# Nanobody design review: a bacterial helix-turn-helix regulator

A leucine near the end of a helix marked the site on this target, a bacterial helix-turn-helix transcriptional regulator. All three CDR loops of the starting nanobody converged on it.

Target sequence: MQQGHAELQARVVLAQNMRLLRAERSLSQEALADLAGLHRTYIGAIERGERNLSIDNVERIAIALGVHITRLFQETQTPEQKP

Starting nanobody: QVQLVESGGGSVQAGGSLRLSCAASGNTSGIRSVGWFRQAPGKEREGVAALILKSGKAYYADSVKGRFTVSLDNAKNTVYLQMNSLKPEDTALYYCAAFERDSGGYGYYGNGKIYWGQGTQVTVSA

Predicted structure:
């Protein structure tokens, strides 16, 4: 918490939506990485909020998930409590 | 370069079947996966099925599970989408896309290309 006080909200929203969209499609992180042509560890780091990624990679992930890029940043009003 | 050509679209009555083909040409050695997408008039494009080429594992949107099946014919460099029990809401322009693997190694991510076909129309009458 203290070291992450200035966390970027876009990373949090992206991570949450990626997890949700993967779950809806029964995709593991490895499967999403394979579909997108990316490394599994890269997907994992994004979903932990640990990665600064290019807009091109965001779009690539959206296409691999089969959604419009705006779905990755759809604002949720109730982020899950710490799961 | 990879080129994709879809075929097999057409008009069919509800309950009918169609098989779409996505034929690939060019250097396909770097392709990791193929996805099927559709776009109906006035709607955003959505993914309906995907296949990871190396493992053969397939994934489906909930709206098509149990009705659509994706498969690969390696000898013909062709991915198929078998569509059964078609419904009017399946009416759309269907595209395939091929995902090239990240070739930049550990210093680069996502520099592989995504190749798209031109699409084939599927129309399902009530």
């Amino acid at each position: 918490m203290q070291q992450g006080h200035a966390e970027l909200q876009a990373r949090v929203v992206l991570a949450q939506n990626m997890r949700l969209l993967r779950a809806e499609r029964s995709l593991s992180q490895e499967a999403l990485a394979d579909l997108a042509g990316l490394h599994r560890t890269y997907i994992g780091a994004i979903e932990r909020g640990e990665r600064n990624l290019s807009i091109d990679n965001v779009e690539r992930i959206a296409i691999a998930l089969g959604v419009h890029i705006t779905r990755l940043f759809q604002e949720t009003q109730t982020p899950e409590q710490k799961p | 370069q990879v080129q994709l050509v879809e075929s097999g679209g057409g008009s069919v009555q509800a309950g009918g079947s169609l098989r779409l083909s996505c034929a690939a040409s060019g250097n396909t050695s770097g392709i990791r996966s193929v996805g099927w997408f559709r776009q109906a008039p006035g709607k955003e494009r959505e993914g309906v099925a995907a296949l990871i080429l190396k493992s053969g594992k397939a994934y489906y949107a909930d709206s098509v599970k149990g009705r659509f099946t994706v498969s690969l014919d390696n000898a013909k460099n062709t991915v198929y989408l078998q569509m059964n029990s078609l419904k009017p809401e399946d009416t759309a322009l269907y595209y395939c896309a091929a995902f090239e693997r990240d070739s930049g190694g550990y210093g680069y991510y996502g520099n592989g290309k995504i190749y798209w076909g031109q699409g084939t129309q599927v129309t399902v009458s009530a």

Residues are numbered sequentially along each chain, without an antibody scheme. Beyond that leucine, Leu35, the target presented Ile63 to the binder's framework and CDR3, and Gly37, Asn57 and Arg60 to the CDR3 backbone.

All structures and outcomes here were computed, and none was confirmed by experiment. Each candidate made one binder mutation in the template, the best design up to that point, and only improvements were carried forward.

## 1. Asp102Asn

Asp102 in CDR3 shared a backbone hydrogen bond with target Gly37. Asp102Asn was predicted to be an improvement and entered the template. Asparagine kept that bond, added one to target Asn57 and lay against Leu38 and Arg60, while binder Tyr108 gained contact with target Arg51. The amide can donate a hydrogen bond where aspartate cannot, which may explain the gain.

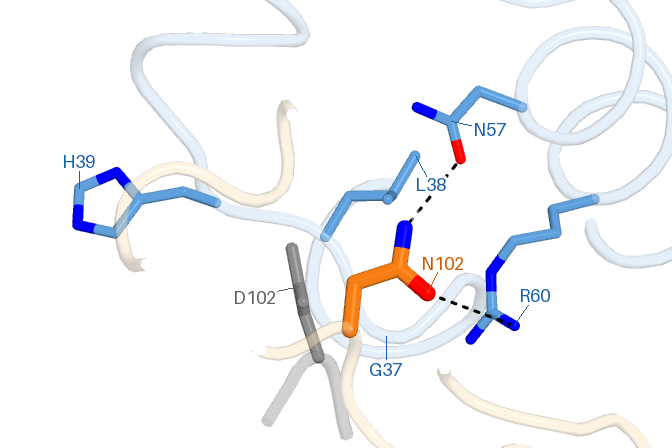
Asp102Asn, with the old side chain in gray, the new one in orange and target Gly37, Leu38, His39, Asn57 and Arg60 in blue. In every panel, a dashed line is a polar contact in that particular model; the discussion ignores those that don't recur across predictions.

## 2. Gly110Tyr

Gly110 in CDR3 had no consistent contact with the target. For Gly110Tyr, the model expected binding to fall sharply. The binder could no longer be placed reliably, perhaps because the loop needed glycine's flexibility or lacked room for a ring.

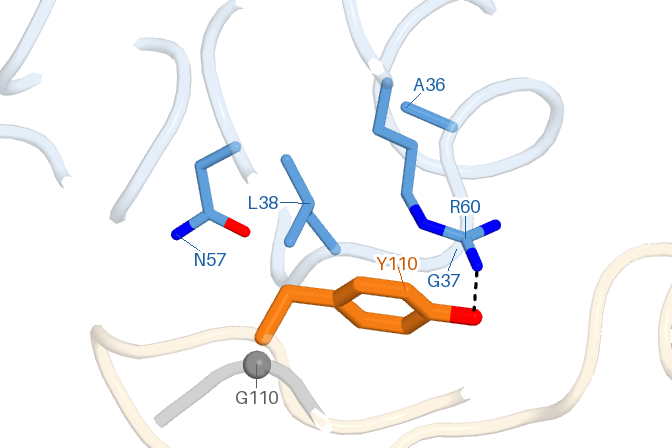
Gly110Tyr with target Ala36, Gly37, Leu38, Asn57 and Arg60.

## 3. Asn102Tyr

Asn102 in CDR3 hydrogen-bonded to target Gly37 and Asn57 and touched Leu38 and Arg60. According to the prediction, Asn102Tyr made the binder worse at holding the target. Tyrosine only grazed Gly37, and binder Tyr108 lost its packing against target Arg51, although Tyr109 gained a backbone bond to Asn57. The ring was probably too large for the amide's niche.

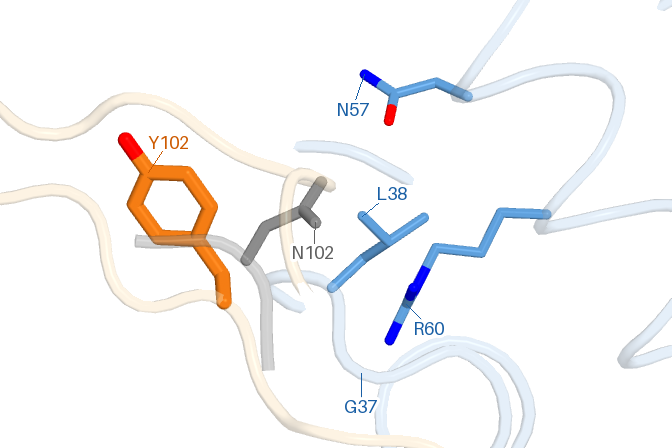
Asn102Tyr with target Gly37, Leu38, Asn57 and Arg60.

## 4. Tyr108Arg

Tyr108 in CDR3 rested on target Tyr42 and Arg51, hydrogen-bonding to the latter. With Tyr108Arg swapped in, predicted binding ended up much like the template's. Arginine gave up those contacts and merely brushed target Asn57, suggesting that they had contributed little.

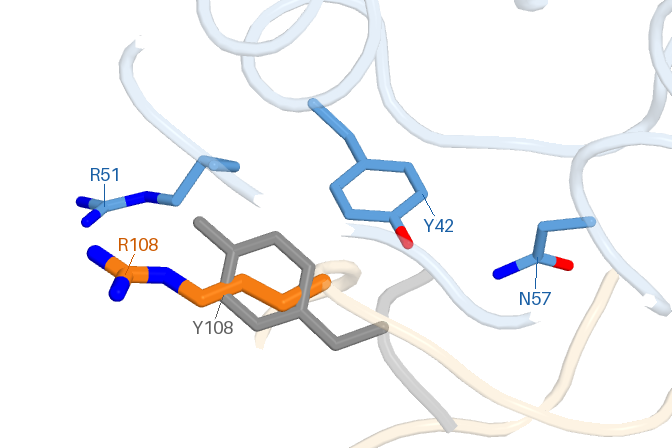
Tyr108Arg with target Tyr42, Arg51 and Asn57.

## 5. Phe99Glu

Phe99 in CDR3 covered target Leu35, Ala36, Ile63 and Ala64. Phe99Glu was a likely setback in the model. Glutamate formed a salt bridge with target Arg60 and the binder shifted, gaining hydrogen bonds through Arg32 and Tyr59 but losing Ser33's hold on Leu35 and Ile52's on Ala31. The polar gains apparently could not repay the lost hydrophobic packing.

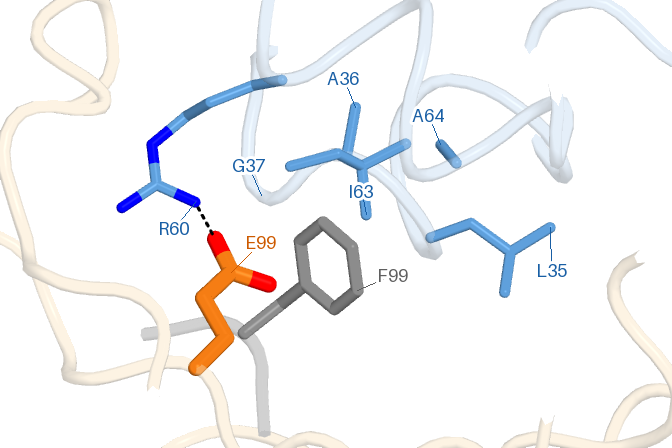
Phe99Glu with target Leu35, Ala36, Arg60, Ile63 and Ala64.

## 6. Ile114Val

Ile114 in CDR3 leaned on target Arg60. For Ile114Val, the model expected binding to fall. Valine hardly reached the arginine, which also lost contact with binder Asn102 while gaining it with Phe99. Isoleucine's extra carbon probably helped it meet the arginine's aliphatic stem.

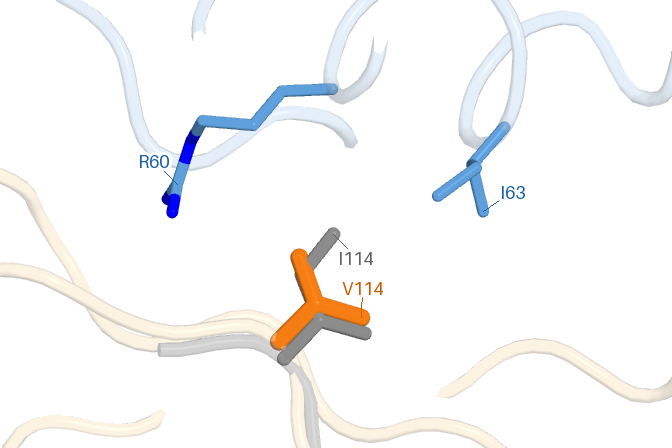
Ile114Val with target Arg60 and Ile63.

## 7. Ile52Val

Ile52 in CDR2 lay along a target helix at Ala31, Asp34 and Leu35. According to the prediction, Ile52Val loosened the binder's hold. Valine kept Asp34 and Leu35 but lost Ala31, so it seemed too short to span this face. A new contact between framework Phe37 and target Gly66 did not compensate.

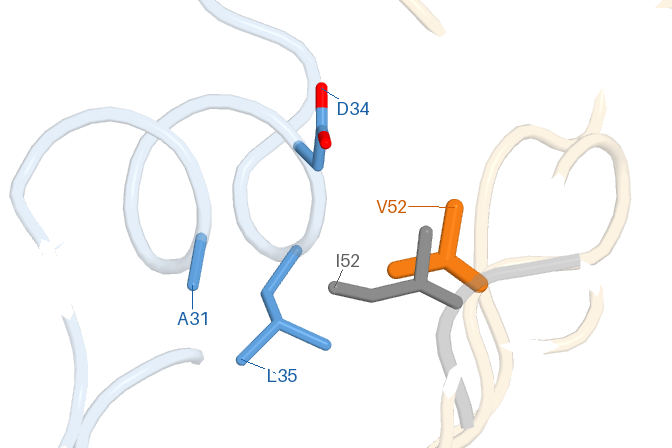
Ile52Val with target Ala31, Asp34 and Leu35.

## 8. Gly112Asp

Gly112 in CDR3 hydrogen-bonded through its backbone to target Arg60. With Gly112Asp swapped in, the nanobody ended up a far weaker predicted binder. No dependable arrangement of the complex emerged. Although aspartate can pair with arginine, a side chain here may have crowded the loop or distorted the backbone that made the bond.

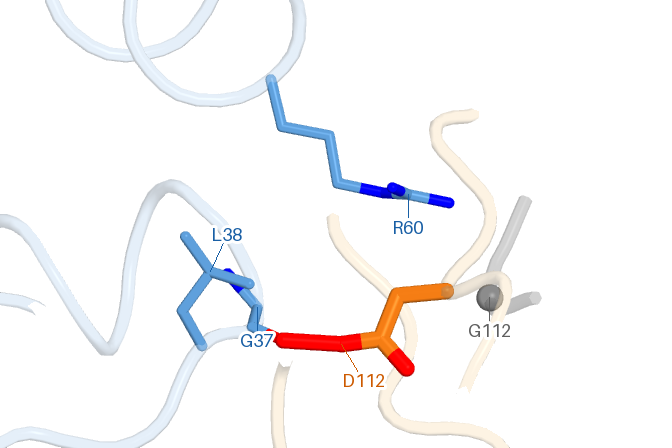
Gly112Asp with target Gly37, Leu38 and Arg60.

## 9. Tyr59Trp

Tyr59 in CDR2 touched target Leu27, Ala31 and Leu35. Tyr59Trp was modelled as an improvement and joined Asp102Asn in the template. Tryptophan spread across target Arg25, Leu27, Leu65 and Gly66 and hydrogen-bonded to the Ala64 backbone. Binder Lys57 and Tyr108 also gained hydrogen bonds, to target Ser26 and Asn57 respectively. The indole likely suited this patch by combining a broad nonpolar face with an NH donor.

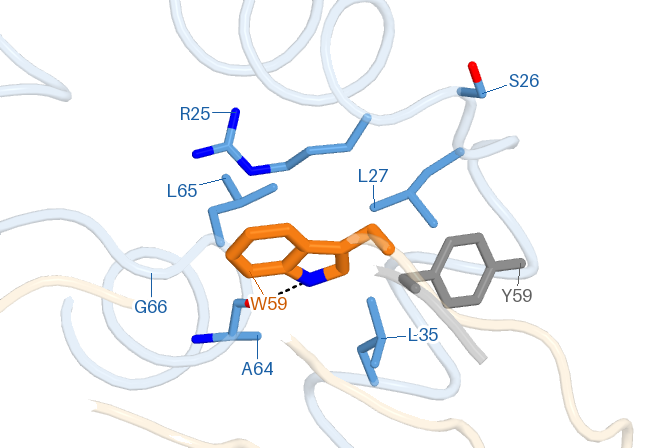
Tyr59Trp with target Arg25, Leu27, Ala64, Leu65 and Gly66.

## 10. Arg101Tyr

Arg101 in CDR3 only skimmed target Gly37. For Arg101Tyr, the model expected binding to hold steady. Tyrosine settled against Gly37 and Leu38, but binder Tyr108 lost its contacts with target Tyr42 and Asn57, so gains and losses may have cancelled.

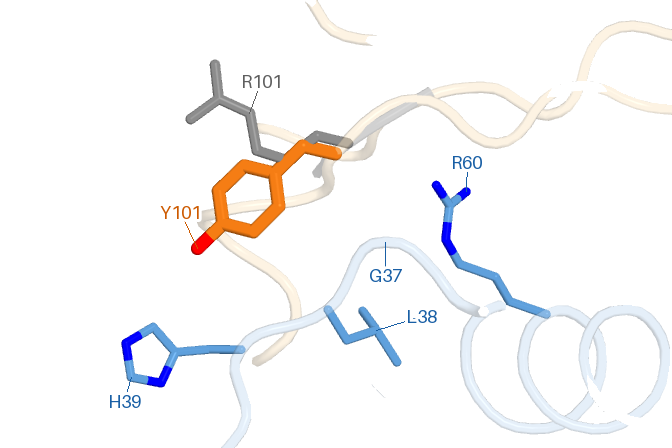
Arg101Tyr with target Gly37, Leu38, His39 and Arg60.

## 11. Leu51Phe

Leu51 in CDR2 had only marginal contact with target Leu35. According to the prediction, Leu51Phe made the binder worse at holding the target. Phenylalanine was just as peripheral, and the contacts did not explain the decline.

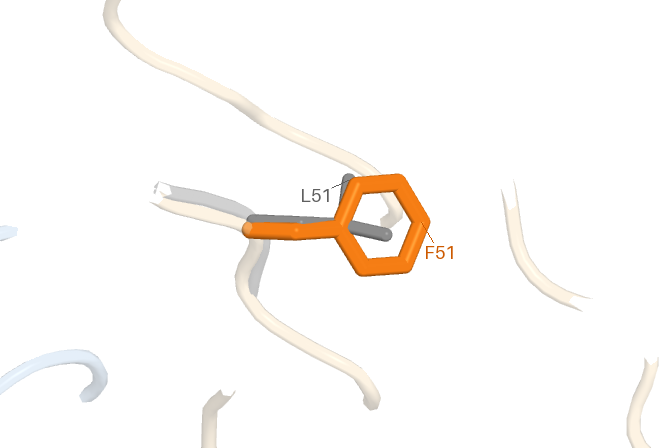
Leu51Phe, with no target residue near enough to be drawn.

## 12. Tyr108Val

Tyr108 in CDR3 now touched target Tyr42 and Arg51 and bonded through its backbone to Asn57. With Tyr108Val swapped in, computed binding stayed about level with the template's. Valine retained Tyr42 and the backbone bond while losing Arg51. As with arginine earlier, the aromatic ring appeared dispensable.

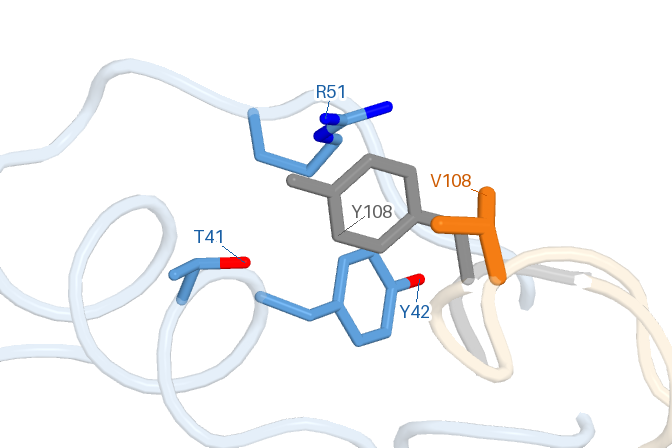
Tyr108Val with target Thr41, Tyr42 and Arg51.

## 13. Gly107Ser

Gly107 in CDR3 sat at the fringe of target Leu38, His39 and Tyr42. Gly107Ser was predicted to be a wash. Serine made firmer contact with Leu38, but so small a polar group probably buried too little surface to matter.

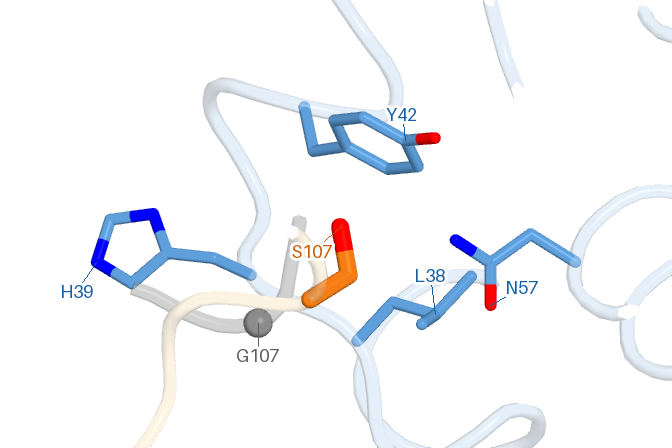
Gly107Ser with target Leu38, His39, Tyr42 and Asn57.

## 14. Tyr106Thr

Tyr106 in CDR3 lay against target His39. For Tyr106Thr, the model expected little change in binding. Threonine left His39 and only grazed target Tyr42, and binder Tyr108 lost its backbone bond to Asn57. This stretch of the loop seemed to bear little load.

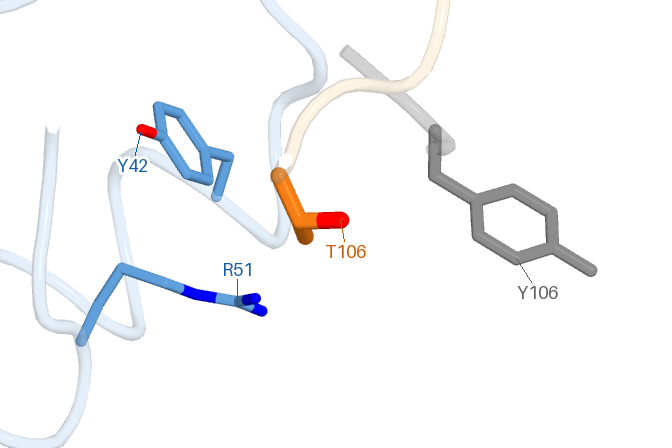
Tyr106Thr with target Tyr42 and Arg51, the old binder overlaid on the new pose.

## 15. Ile52Pro

Ile52 in CDR2 still spanned target Ala31, Asp34 and Leu35. According to the prediction, Ile52Pro made the binder far worse at holding the target. Like valine, proline lost Ala31, but binder Lys57 also lost its bond to target Ser26, and Trp59 its hold on Ala64 and Leu65. Proline's constrained backbone probably disturbed the rest of CDR2.

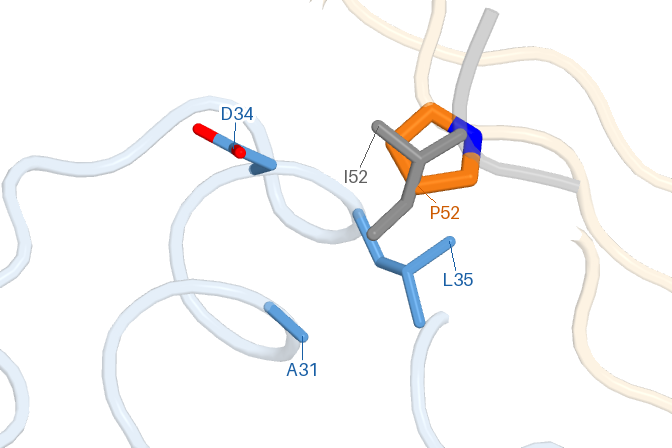
Ile52Pro with target Ala31, Asp34 and Leu35.

## 16. Ile114Thr

In this template, Ile114 in CDR3 touched target Ile63 as well as Arg60. Ile114Thr was predicted to be a large setback. The model could not settle on a trustworthy complex. Threonine is about the size of valine, so its greater cost may have come from putting a hydroxyl into a nonpolar contact.

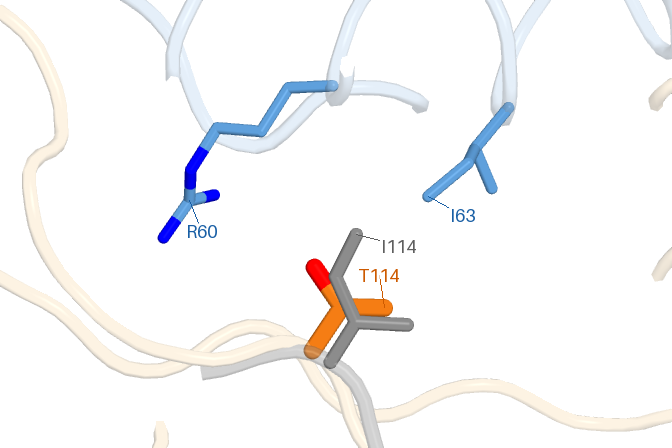
Ile114Thr with target Arg60 and Ile63.

## 17. Ser33Pro

Ser33 in CDR1 touched target Leu35 and hydrogen-bonded to its backbone. With Ser33Pro swapped in, the nanobody ended up a weaker binder in the model. Proline made no lasting contact, and the binder moved: Arg32 took up contacts with target Asp34 and Leu35, while Ile52 left them for Leu27. Proline cannot donate a hydrogen bond, and serine's may have helped align the binder.

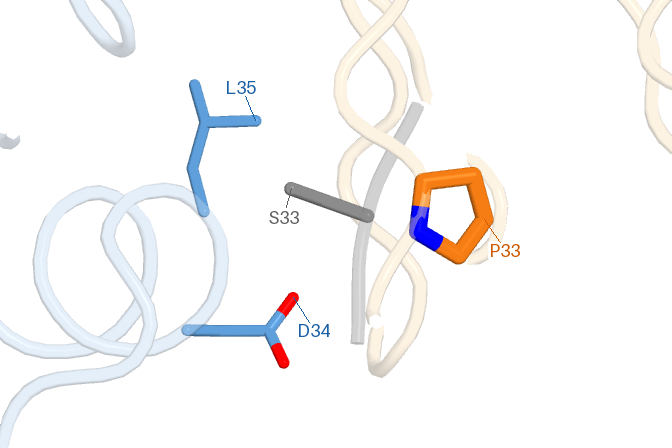
Ser33Pro with target Asp34 and Leu35.

## 18. Phe99Leu

Phe99 in CDR3 now rested on target Ala36, Ile63 and Ala64. For Phe99Leu, the model expected binding to rise, and the mutation was kept. Leucine held Ala36 and Ile63 but not Ala64. Binder Arg32, Phe37 and Lys57 gained contacts with target Gly37, Gly66 and Ala31 respectively, while Asn102 lost Leu38. Unlike glutamate, leucine kept the position nonpolar, and its smaller size may have let the surrounding residues sit closer.

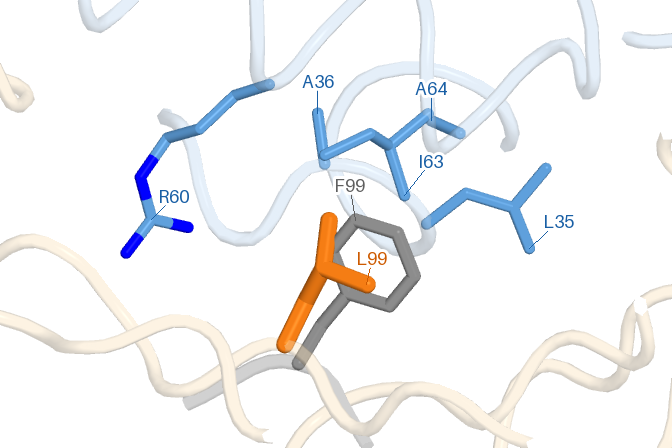
Phe99Leu with target Leu35, Ala36, Arg60, Ile63 and Ala64.

## The resulting design

The best design combined Tyr59Trp, Phe99Leu and Asp102Asn. It was predicted to bind far better than the starting nanobody, with a confidently modelled interface.

Final nanobody: QVQLVESGGGSVQAGGSLRLSCAASGNTSGIRSVGWFRQAPGKEREGVAALILKSGKAWYADSVKGRFTVSLDNAKNTVYLQMNSLKPEDTALYYCAALERNSGGYGYYGNGKIYWGQGTQVTVSA

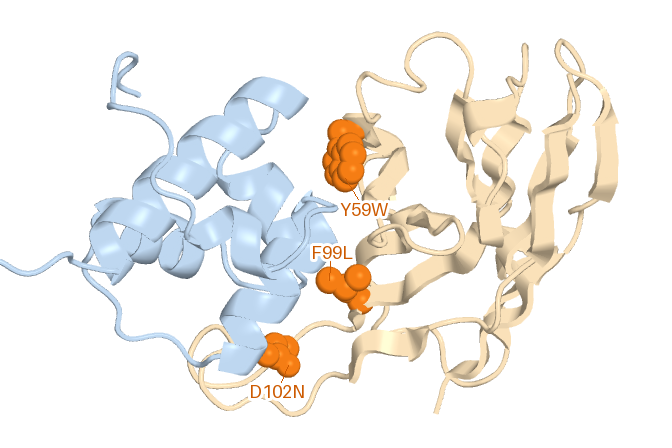
The whole final complex, with the target in pale blue, the binder in pale orange and the side chains that differ from the start as orange spheres.

## What this target wanted from a binder

The predictions favored well-fitted nonpolar side chains against the target helices bearing Leu35 and Ile63. On the binder, that meant leucine at 99, isoleucine at 52 and 114, and tryptophan at 59 to reach from target Leu27 to the Ala64 backbone. They also favored compact hydrogen-bonding residues: serine at 33 for the target's Leu35 backbone, and asparagine at 102 for Gly37 and Asn57. Framework Phe37, Gly47 and Trp116 met the target around Ile63 and Gly66 but were never varied.

Binder positions 101 and 106 to 108 tolerated the mutations tried, without predicted benefit. The predictions argued against shortening either isoleucine, placing a polar group at 99 or 114, introducing proline at 33 or 52, and adding an aromatic ring at 51 or 102. They strongly favored keeping glycine at 110 and 112, though only one replacement was tried at each. Near target Arg60, they preferred backbone hydrogen bonds and nonpolar packing to an acidic side chain, whether at 99, 102 or 112.